# Antibody recognition of a Streptomyces DksA C4-type domain-containing protein

The target is a DksA C4-type domain-containing protein from Streptomyces: MSDLSRSERIRLNEGLRDWLAYQLRQTERTLDELKREEEEDRRRREVARIEMSWKLQPARVEGAQPMLHRGNCGLYRTQLGYLDKEHVVIALEEFPELVMCEVCAPWGSLGIPRPPGQPGE

The starting antibody Fv, numbered sequentially along each chain: VH: EVQLVESGGGLVQPGGSLRLSCAASGFTIYDYMMHWVRQAPGKGLEWVASIDLEEDDTYYADSVKGRFTISADTSKNTAYLQMNSLRAEDTAVYYCARTFNDYGYIGSVALEYWGQGTLVTVSS VL: DIQMTQSPSSLSASVGDRVTITCRASQDILSDVAWYQQKPGKAPKLLIYSSSTLQSGVPSRFSGSRSGTDFTLTISSLQPEDFATYYCQQDNLFTARFTFGQGTKVEIK

In silico complex, binder last:
């Protein structure tokens, strides 16, 4: 193995540094792009999931009725989470006083007829 | 970093009033449902009240309804519990807590962030 | 209101034991439950939400399950740091009212 002069070792290490810096910049660019794409996919999946879901607005006062909305309804932002269709069916069976939002029309996405004679209709 | 700091506890006589504060940092209380939960000495947890500022909704346990009022000031990022007509059974450590906001399809209200609590003692 | 009946109210166990705590709802409920651990002088800590999902940072020896109105917290191999009081909690999605079980104290045998 040959010995390199100090000046040769400086030049070689300067070149290596420049190459590594280039590789680091390319890797950072790739990571940024992949992370952005991953976040966009996560957002897209979340939106799709919400569009295929429902949410339950609890009764605000004694004697009021809880109200069912589509997941994406703009009239109610849930902090209690979303329901899938199976849970909505259970809710309708166990709580027959459940009212449906006339603005988002959740019966449409459930595939059932519009409920007759709701309060405040 | 999410933090909740309760204050305003102390000794009060039966029939008296006290106002608790919950100063929040690391999030905006307008965006989250906030809760008060109490624990009598040597006893379990009891939910007291909840507020949803965006929906302008408040909820109360039957044991405090009509006596306690939950409120908030968004400019101070602080929730409050006004306690009136206090009784001996209201003696407890009062915690404020925030709802976990990252649930999927099936909601389950869970209280991820809790303050350290503030002691209220109601005694003659 | 929905009552959450937690059993047992206390138990004594040794390090390494399998521990099971049960909560029963008084009515069939739409929502799932959360489980909390509380040590003396400290605020409760969320362990499990949605009946079976571990909170971030919670050891895998903790697990939760649901069967109808029965909800179970299991510690597969009890550790010294697990001696605490455990609470279940449910929410009523129709009314947004919250109910805790009365607690289960886990003590060193």
């Amino acid at each position: 193995m040959s010995d390199l002069s100090r000046s040769e070792r400086i030049r070689l290490n300067e070149g290596l540094r420049d190459w590594l810096a280039y590789q680091l910049r390319q890797t950072e660019r790739t990571l940024d792009e992949l992370k952005r794409e991953e976040e966009e996919d996560r957002r897209r999946r979340e939106v799709a999931r919400i569009e295929m879901s429902w949410k339950l607005q609890p009764a605000r006062v004694e004697g009021a009725q809880p109200m069912l909305h589509r997941g994406n309804c703009g009239l109610y932002r849930t902090q209690l989470g979303y329901l899938d269709k199976e849970h909505v069916v259970i809710a309708l069976e166990e709580f027959p006083e459940l009212v449906m939002c006339e603005v988002c029309a959740p019966w449409g996405s459930l595939g059932i007829p519009r409920p007759p004679g709701q309060p405040g209709e | 970093e999410v933090q909740l700091v309760e204050s305003g506890g102390g000794l009060v006589q039966p029939g008296g009033s006290l106002r608790l504060s919950c100063a929040a940092s690391g999030f905006t209380i307008y965006d989250y449902m906030m809760h008060w939960v109490r624990q009598a000495p040597g006893k379990g947890l009891e939910w007291v009240a909840s507020i949803d500022l965006e929906e302008d909704d408040t909820y109360y346990a039957d044991s405090v309804k009509g006596r306690f009022t939950i409120s908030a000031d968004t400019s101070k990022n602080t929730a409050y519990l006004q306690m009136n007509s206090l009784r001996a059974e209201d003696t407890a450590v009062y915690y404020c807590a925030r709802t976990f906001n990252d649930y999927g399809y099936i909601g389950s209200v869970a209280l991820e962030y809790w303050g350290q609590g503030t002691l209220v003692t109601v005694s003659s | 209101d929905i009552q959450m009946t937690q059993s047992p109210s206390s138990l004594s166990a040794s390090v390494g034991d399998r521990v099971t705590i049960t909560c029963r709802a008084s009515q069939d409920i739409l929502s799932d439950v959360a489980w909390y651990q509380q040590k003396p002088g400290k605020a409760p800590k969320l362990l499990i939400y949605s009946s079976s999902t571990l909170q971030s940072g919670v050891p895998s020896r903790f697990s939760g399950s649901r069967s109808g109105t029965d909800f179970t917290l299991t510690i597969s191999s009890l550790q010294p740091e697990d001696f605490a009081t455990y609470y279940c909690q449910q929410d009523n999605l129709f009314t947004a009212r919250f109910t805790f079980g009365q607690g289960t104290k886990v003590e060193i045998k």

All structures and outcomes here are predicted rather than measured, and real binding may differ.

## The light-chain loops and neighboring CDR-H3

The first variant, light-chain D28Q in CDR-L1, outperforms the starting design in silico and becomes the template for further substitutions. Aspartate and glutamine both just graze the target's helical residue E94. Removing a negative charge near this glutamate may ease repulsion, though the contacts themselves show no difference.

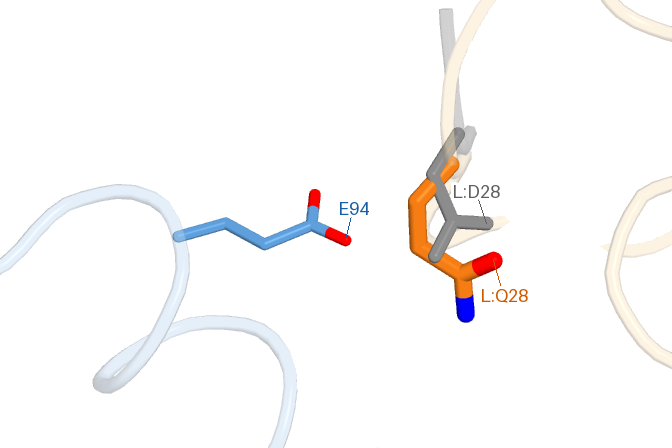
Light-chain D28Q beside target E94, with the old side chain gray, the new one orange and the target blue. The close-ups each come from a single predicted structure, whose polar contacts are dashed; the text goes by what most predictions agree on, which may be fewer bonds.

Combining heavy-chain S108R in CDR-H3 with light-chain F94Y and T95S in CDR-L3 gives a variant that underperforms the template by a wide margin. In the template, light-chain F94 nestles among target L56, P66, A91 and F95, while heavy-chain S108 and light-chain T95 only skim target L80 and P58, respectively. The variant cannot be placed reliably on the target, so the cause is unresolved.

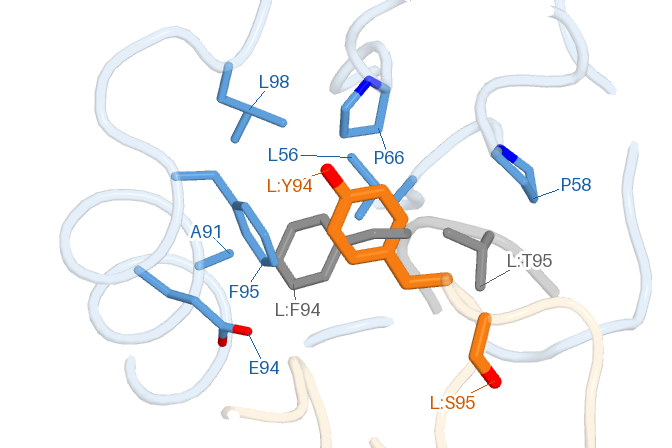
Light-chain F94Y and T95S, with target residues including L56, P58, P66 and F95.

Heavy-chain S108D and V109I, together with the light-chain reversion Q28D, also underperform. This variant alters the valine resting against target L80 and restores the charge near target E94. Undoing the earlier gain plausibly contributes, but the modelled complex is too uncertain to reveal new contacts.

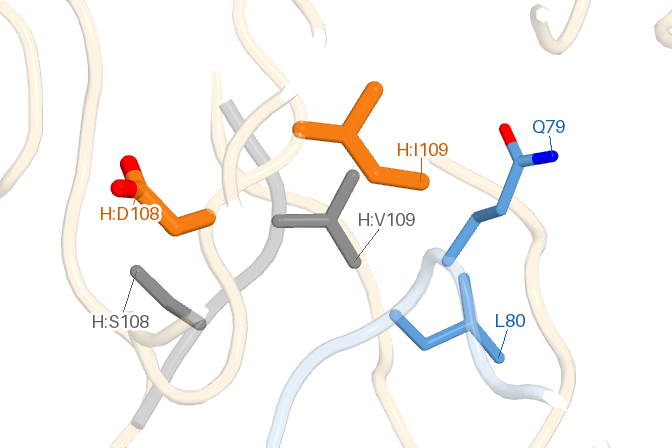
Heavy-chain V109I and S108D near target Q79 and L80.

On its own, light-chain F94Y performs on a par with the template and is not retained. Tyrosine preserves the backbone hydrogen bond with target A59 and the packing against L56, P66 and F95. Contact with target A91 drops away, while heavy-chain Y59 gains contact with target P58. The hydroxyl appears tolerated, so F94Y alone is unlikely to explain the earlier large loss.

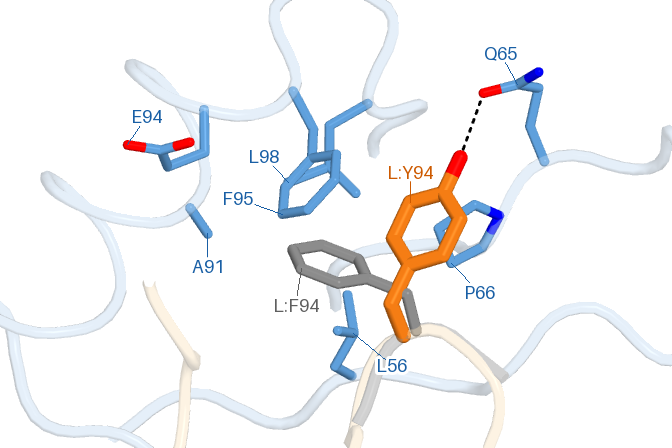
Light-chain F94Y among target residues including L56, P66, A91 and F95.

A variant with heavy-chain D57W in CDR-H2, heavy-chain V109I and light-chain L30R underperforms severely in silico. In the template, heavy-chain D57 forms a salt bridge with target R60, and light-chain L30 lies against target L83, H87, I90 and A91. Tryptophan cannot form that bridge, and arginine brings charge to a largely nonpolar patch. Either could be costly, but no dependable arrangement emerges, and V109I remains a possible contributor.

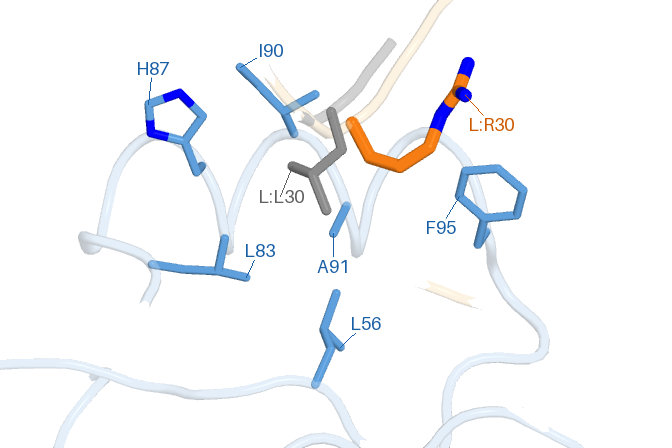
Light-chain L30R, with target residues including L83, H87, I90 and A91.

## CDR-H2, CDR-H3 and the pocket around CDR-L3

Heavy-chain E54R in CDR-H2 and G107P in CDR-H3 together outperform the template, and both are carried forward. At position 54, arginine gives up glutamate's salt bridge to target R77 but still lies against that residue and makes a backbone hydrogen bond to it. Proline meets target L83, where glycine only brushed Y82. Elsewhere, heavy-chain M33 and Y103 lose contact with target L80 and E46, respectively. Proline may stiffen the loop while adding nonpolar contact, although neither substitution is tested alone.

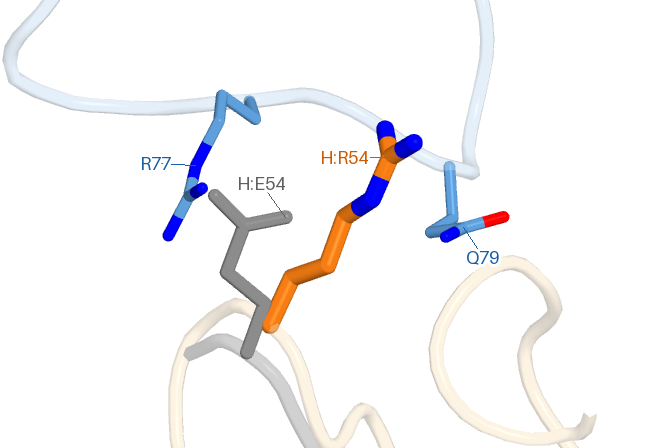
Heavy-chain E54R beside target R77 and Q79.

Pairing heavy-chain P107F with light-chain F94V markedly underperforms this new template. Phenylalanine loses proline's contact with target L83 and scarcely reaches Y82. Valine holds the backbone hydrogen bond with target A59 and still meets P66 and F95, but no longer reaches L56, A91 or L98. Poorer nonpolar packing at both sites probably outweighs the new contacts of heavy-chain M33 with target L80 and of heavy-chain D52 and R54 with target Q79.

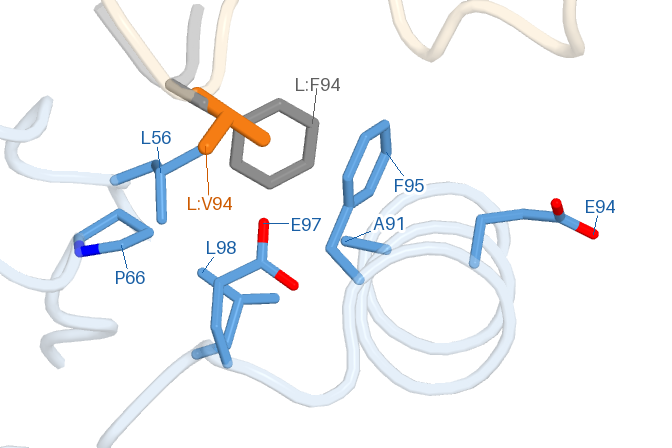
Light-chain F94V, with target residues including L56, P66, A91, F95 and L98.

The single substitution heavy-chain D52T, in CDR-H2, underperforms in silico. Aspartate sits at the fringe of target R77 and Q79, whereas threonine presses against Q79, and heavy-chain M33 gains contact with target L80. However, heavy-chain E55 loses its salt bridge with target R60. Closer local packing seems not to repay the disturbance to a neighboring charge pair.

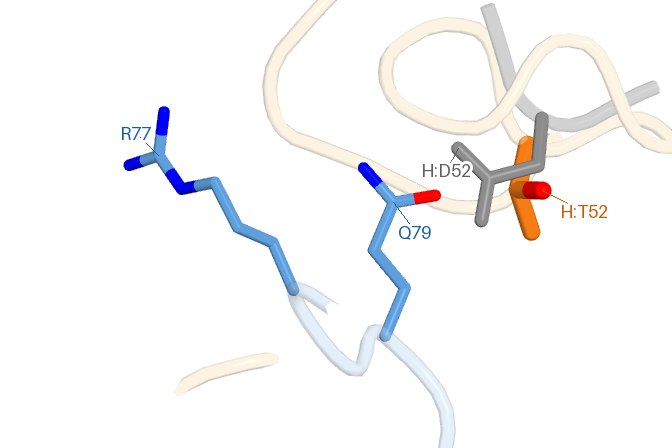
Heavy-chain D52T near target R77 and Q79.

Heavy-chain S108A roughly matches the template, which keeps its serine. That serine has only glancing contact with target L80, and alanine makes no lasting contact, suggesting that the hydroxyl contributes little.

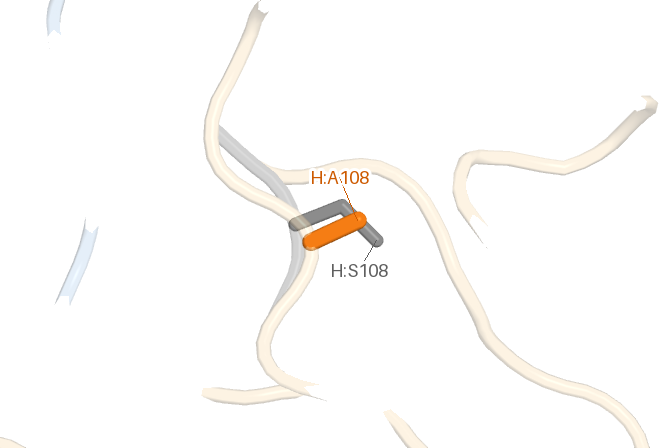
Heavy-chain S108A, with no target residue close enough to draw.

The variant carrying heavy-chain Y30I in CDR-H1, heavy-chain Y103I in CDR-H3 and light-chain F94I underperforms. Heavy-chain position 30 trades a faint contact with target R77 for a backbone hydrogen bond to Q79. Heavy-chain position 103 keeps its backbone hydrogen bond to target R49 and its packing against Y82. Light-chain I94 retains its contacts with target L56, A59, P66 and F95 but loses A91 and L98. As with valine, an underfilled pocket is a reasonable inference, though the accompanying substitutions prevent a firm assignment.

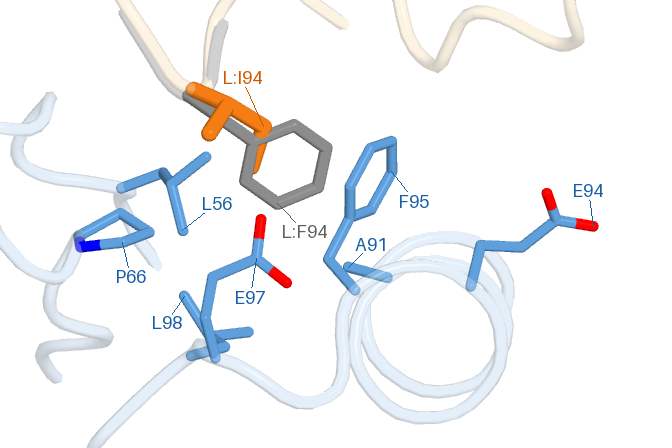
Light-chain F94I among target residues including L56, P66, A91, F95 and L98.

## The heavy-chain loops around target Q79

With heavy-chain T99L, F100Q and N101R at the start of CDR-H3, the next variant outperforms the template in silico and replaces it. Leucine settles against target Q79, which threonine only grazed, while heavy-chain positions 100 and 101 have no persistent target contact before or after. Heavy-chain D52 gains a hydrogen bond to target Q79 and heavy-chain Y103 gains one to its backbone, as heavy-chain D31 loses its own bond to that residue. A better fit around this glutamine may explain the gain, which belongs to the substitutions as a group.

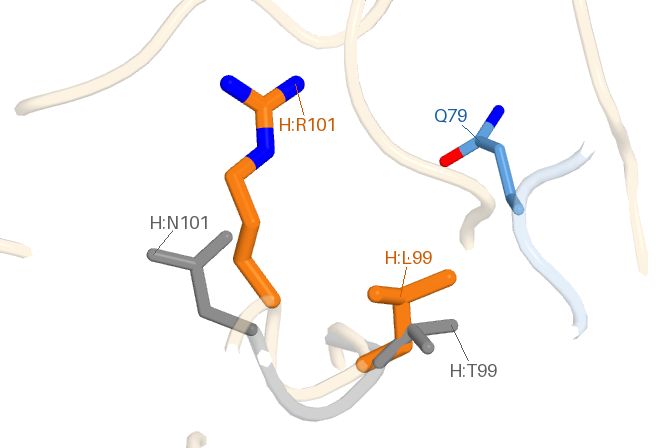
Heavy-chain T99L and N101R with target Q79.

Heavy-chain D31L, R54Y and Y105I, one in each heavy-chain CDR, come out about level with the template and are not adopted. L31 makes a backbone hydrogen bond to target R77 in place of a slight contact with Q79, while heavy-chain Y54 stays against R77 but loses arginine's bond to it. Heavy-chain I105 still contacts target R49 and D84, and exchanges packing against L83 for a backbone hydrogen bond. A salt bridge forms between heavy-chain K65 and target E62 as another, between heavy-chain E55 and target R77, breaks. These exchanges appear to cancel.

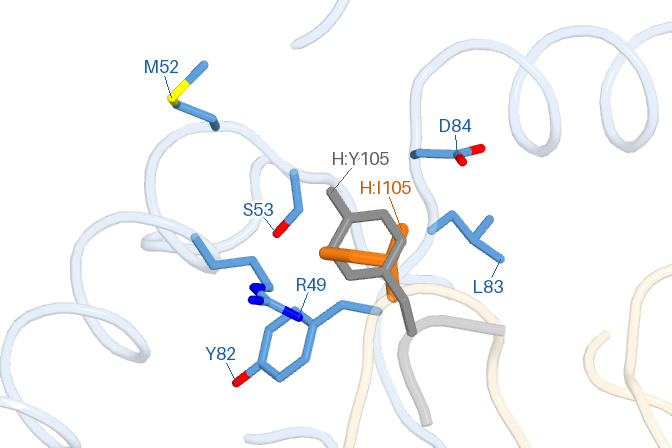
Heavy-chain Y105I, with target residues including R49, Y82, L83 and D84.

## Light-chain positions behind the contact surface

Light-chain D91T in CDR-L3 outperforms in silico and enters the template. Neither residue contacts the target consistently, and the changes elsewhere are losses: heavy-chain Y103's hydrogen bond to target Q79, heavy-chain Y105's contact with target D84, and light-chain F94's with target L98. The contacts do not explain the improvement. A neutral side chain might simply suit the antibody's own structure here.

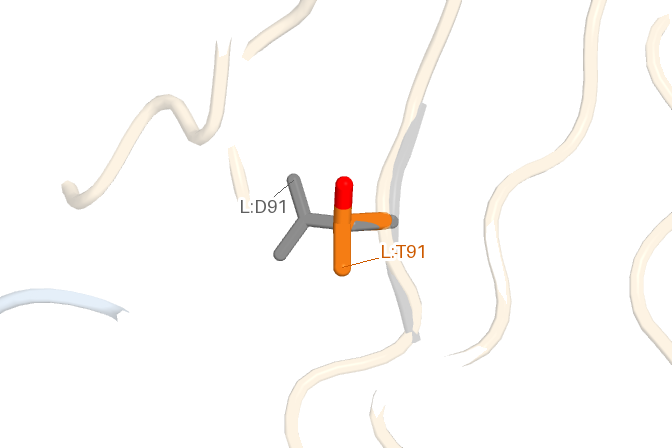
Light-chain D91T, with no target residue near enough to show.

Light-chain I29T in CDR-L1 leaves performance essentially unchanged, so isoleucine stays. Neither side chain engages the target steadily. Heavy-chain Y105 gains a hydrogen bond to the backbone of target R49 and packing against S53 and D84, showing that added contacts need not bring a predicted advantage.

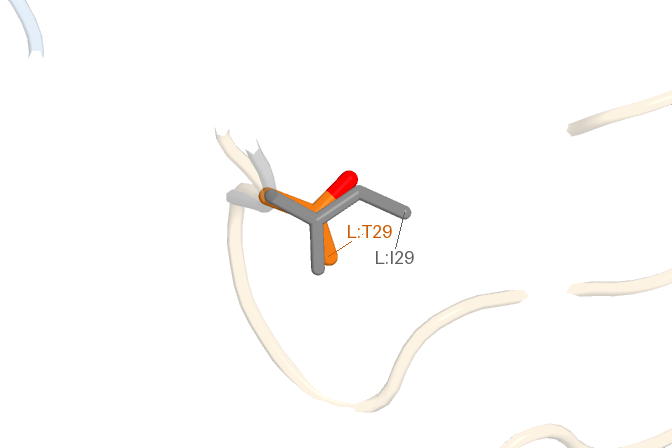
Light-chain I29T, with no target residue within drawing distance.

## The interface as a whole

The best design carries light-chain D28Q and D91T with heavy-chain E54R, T99L, F100Q, N101R and G107P. It far outperforms the starting design in silico, and its interface is predicted with moderate confidence.

Its sequence: VH: EVQLVESGGGLVQPGGSLRLSCAASGFTIYDYMMHWVRQAPGKGLEWVASIDLREDDTYYADSVKGRFTISADTSKNTAYLQMNSLRAEDTAVYYCARLQRDYGYIPSVALEYWGQGTLVTVSS VL: DIQMTQSPSSLSASVGDRVTITCRASQQILSDVAWYQQKPGKAPKLLIYSSSTLQSGVPSRFSGSRSGTDFTLTISSLQPEDFATYYCQQTNLFTARFTFGQGTKVEIK

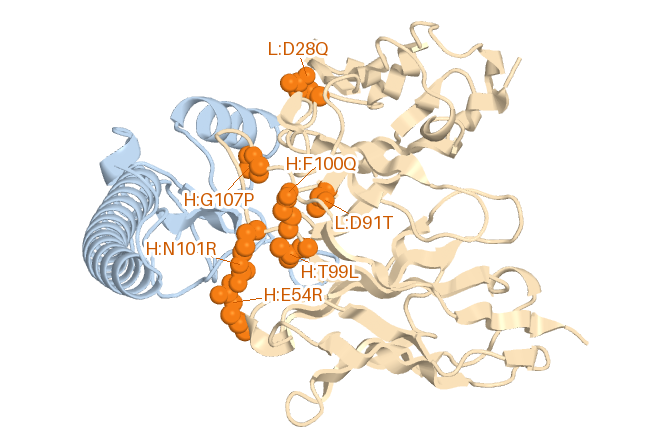
The whole final complex, with the target pale blue, the binder pale orange and side chains that differ from the start as orange spheres.

The predictions favor nonpolar side chains against the target's hydrophobic surfaces. Light-chain position 94 suits an aromatic ring, phenylalanine or tyrosine, among target L56, P66 and F95, with its backbone bonded to A59. Light-chain L30 covers target L83, H87, I90 and A91, while heavy-chain I106, P107 and V109 meet target H87, L83 and L80, respectively.

Along the target's polar loops, the favored design keeps acidic heavy-chain E55 and D57 against target R60, with E55 also bridging to R77. Heavy-chain position 54 lies along target R77 without needing to be acidic. Target Q79 is enclosed by packing from heavy-chain M33 and L99 and, in the final model, hydrogen bonds from heavy-chain D52 and R101. At light-chain positions 28 and 91, neutral polar residues are preferred to aspartate.

The predictions argue against threonine at heavy-chain 52. On the less certain evidence of combined substitutions, they also discourage smaller branched residues at light-chain 94, charge at light-chain 30 or heavy-chain 108, bulky aromatics at heavy-chain 57 or 107, and isoleucine at heavy-chain 109.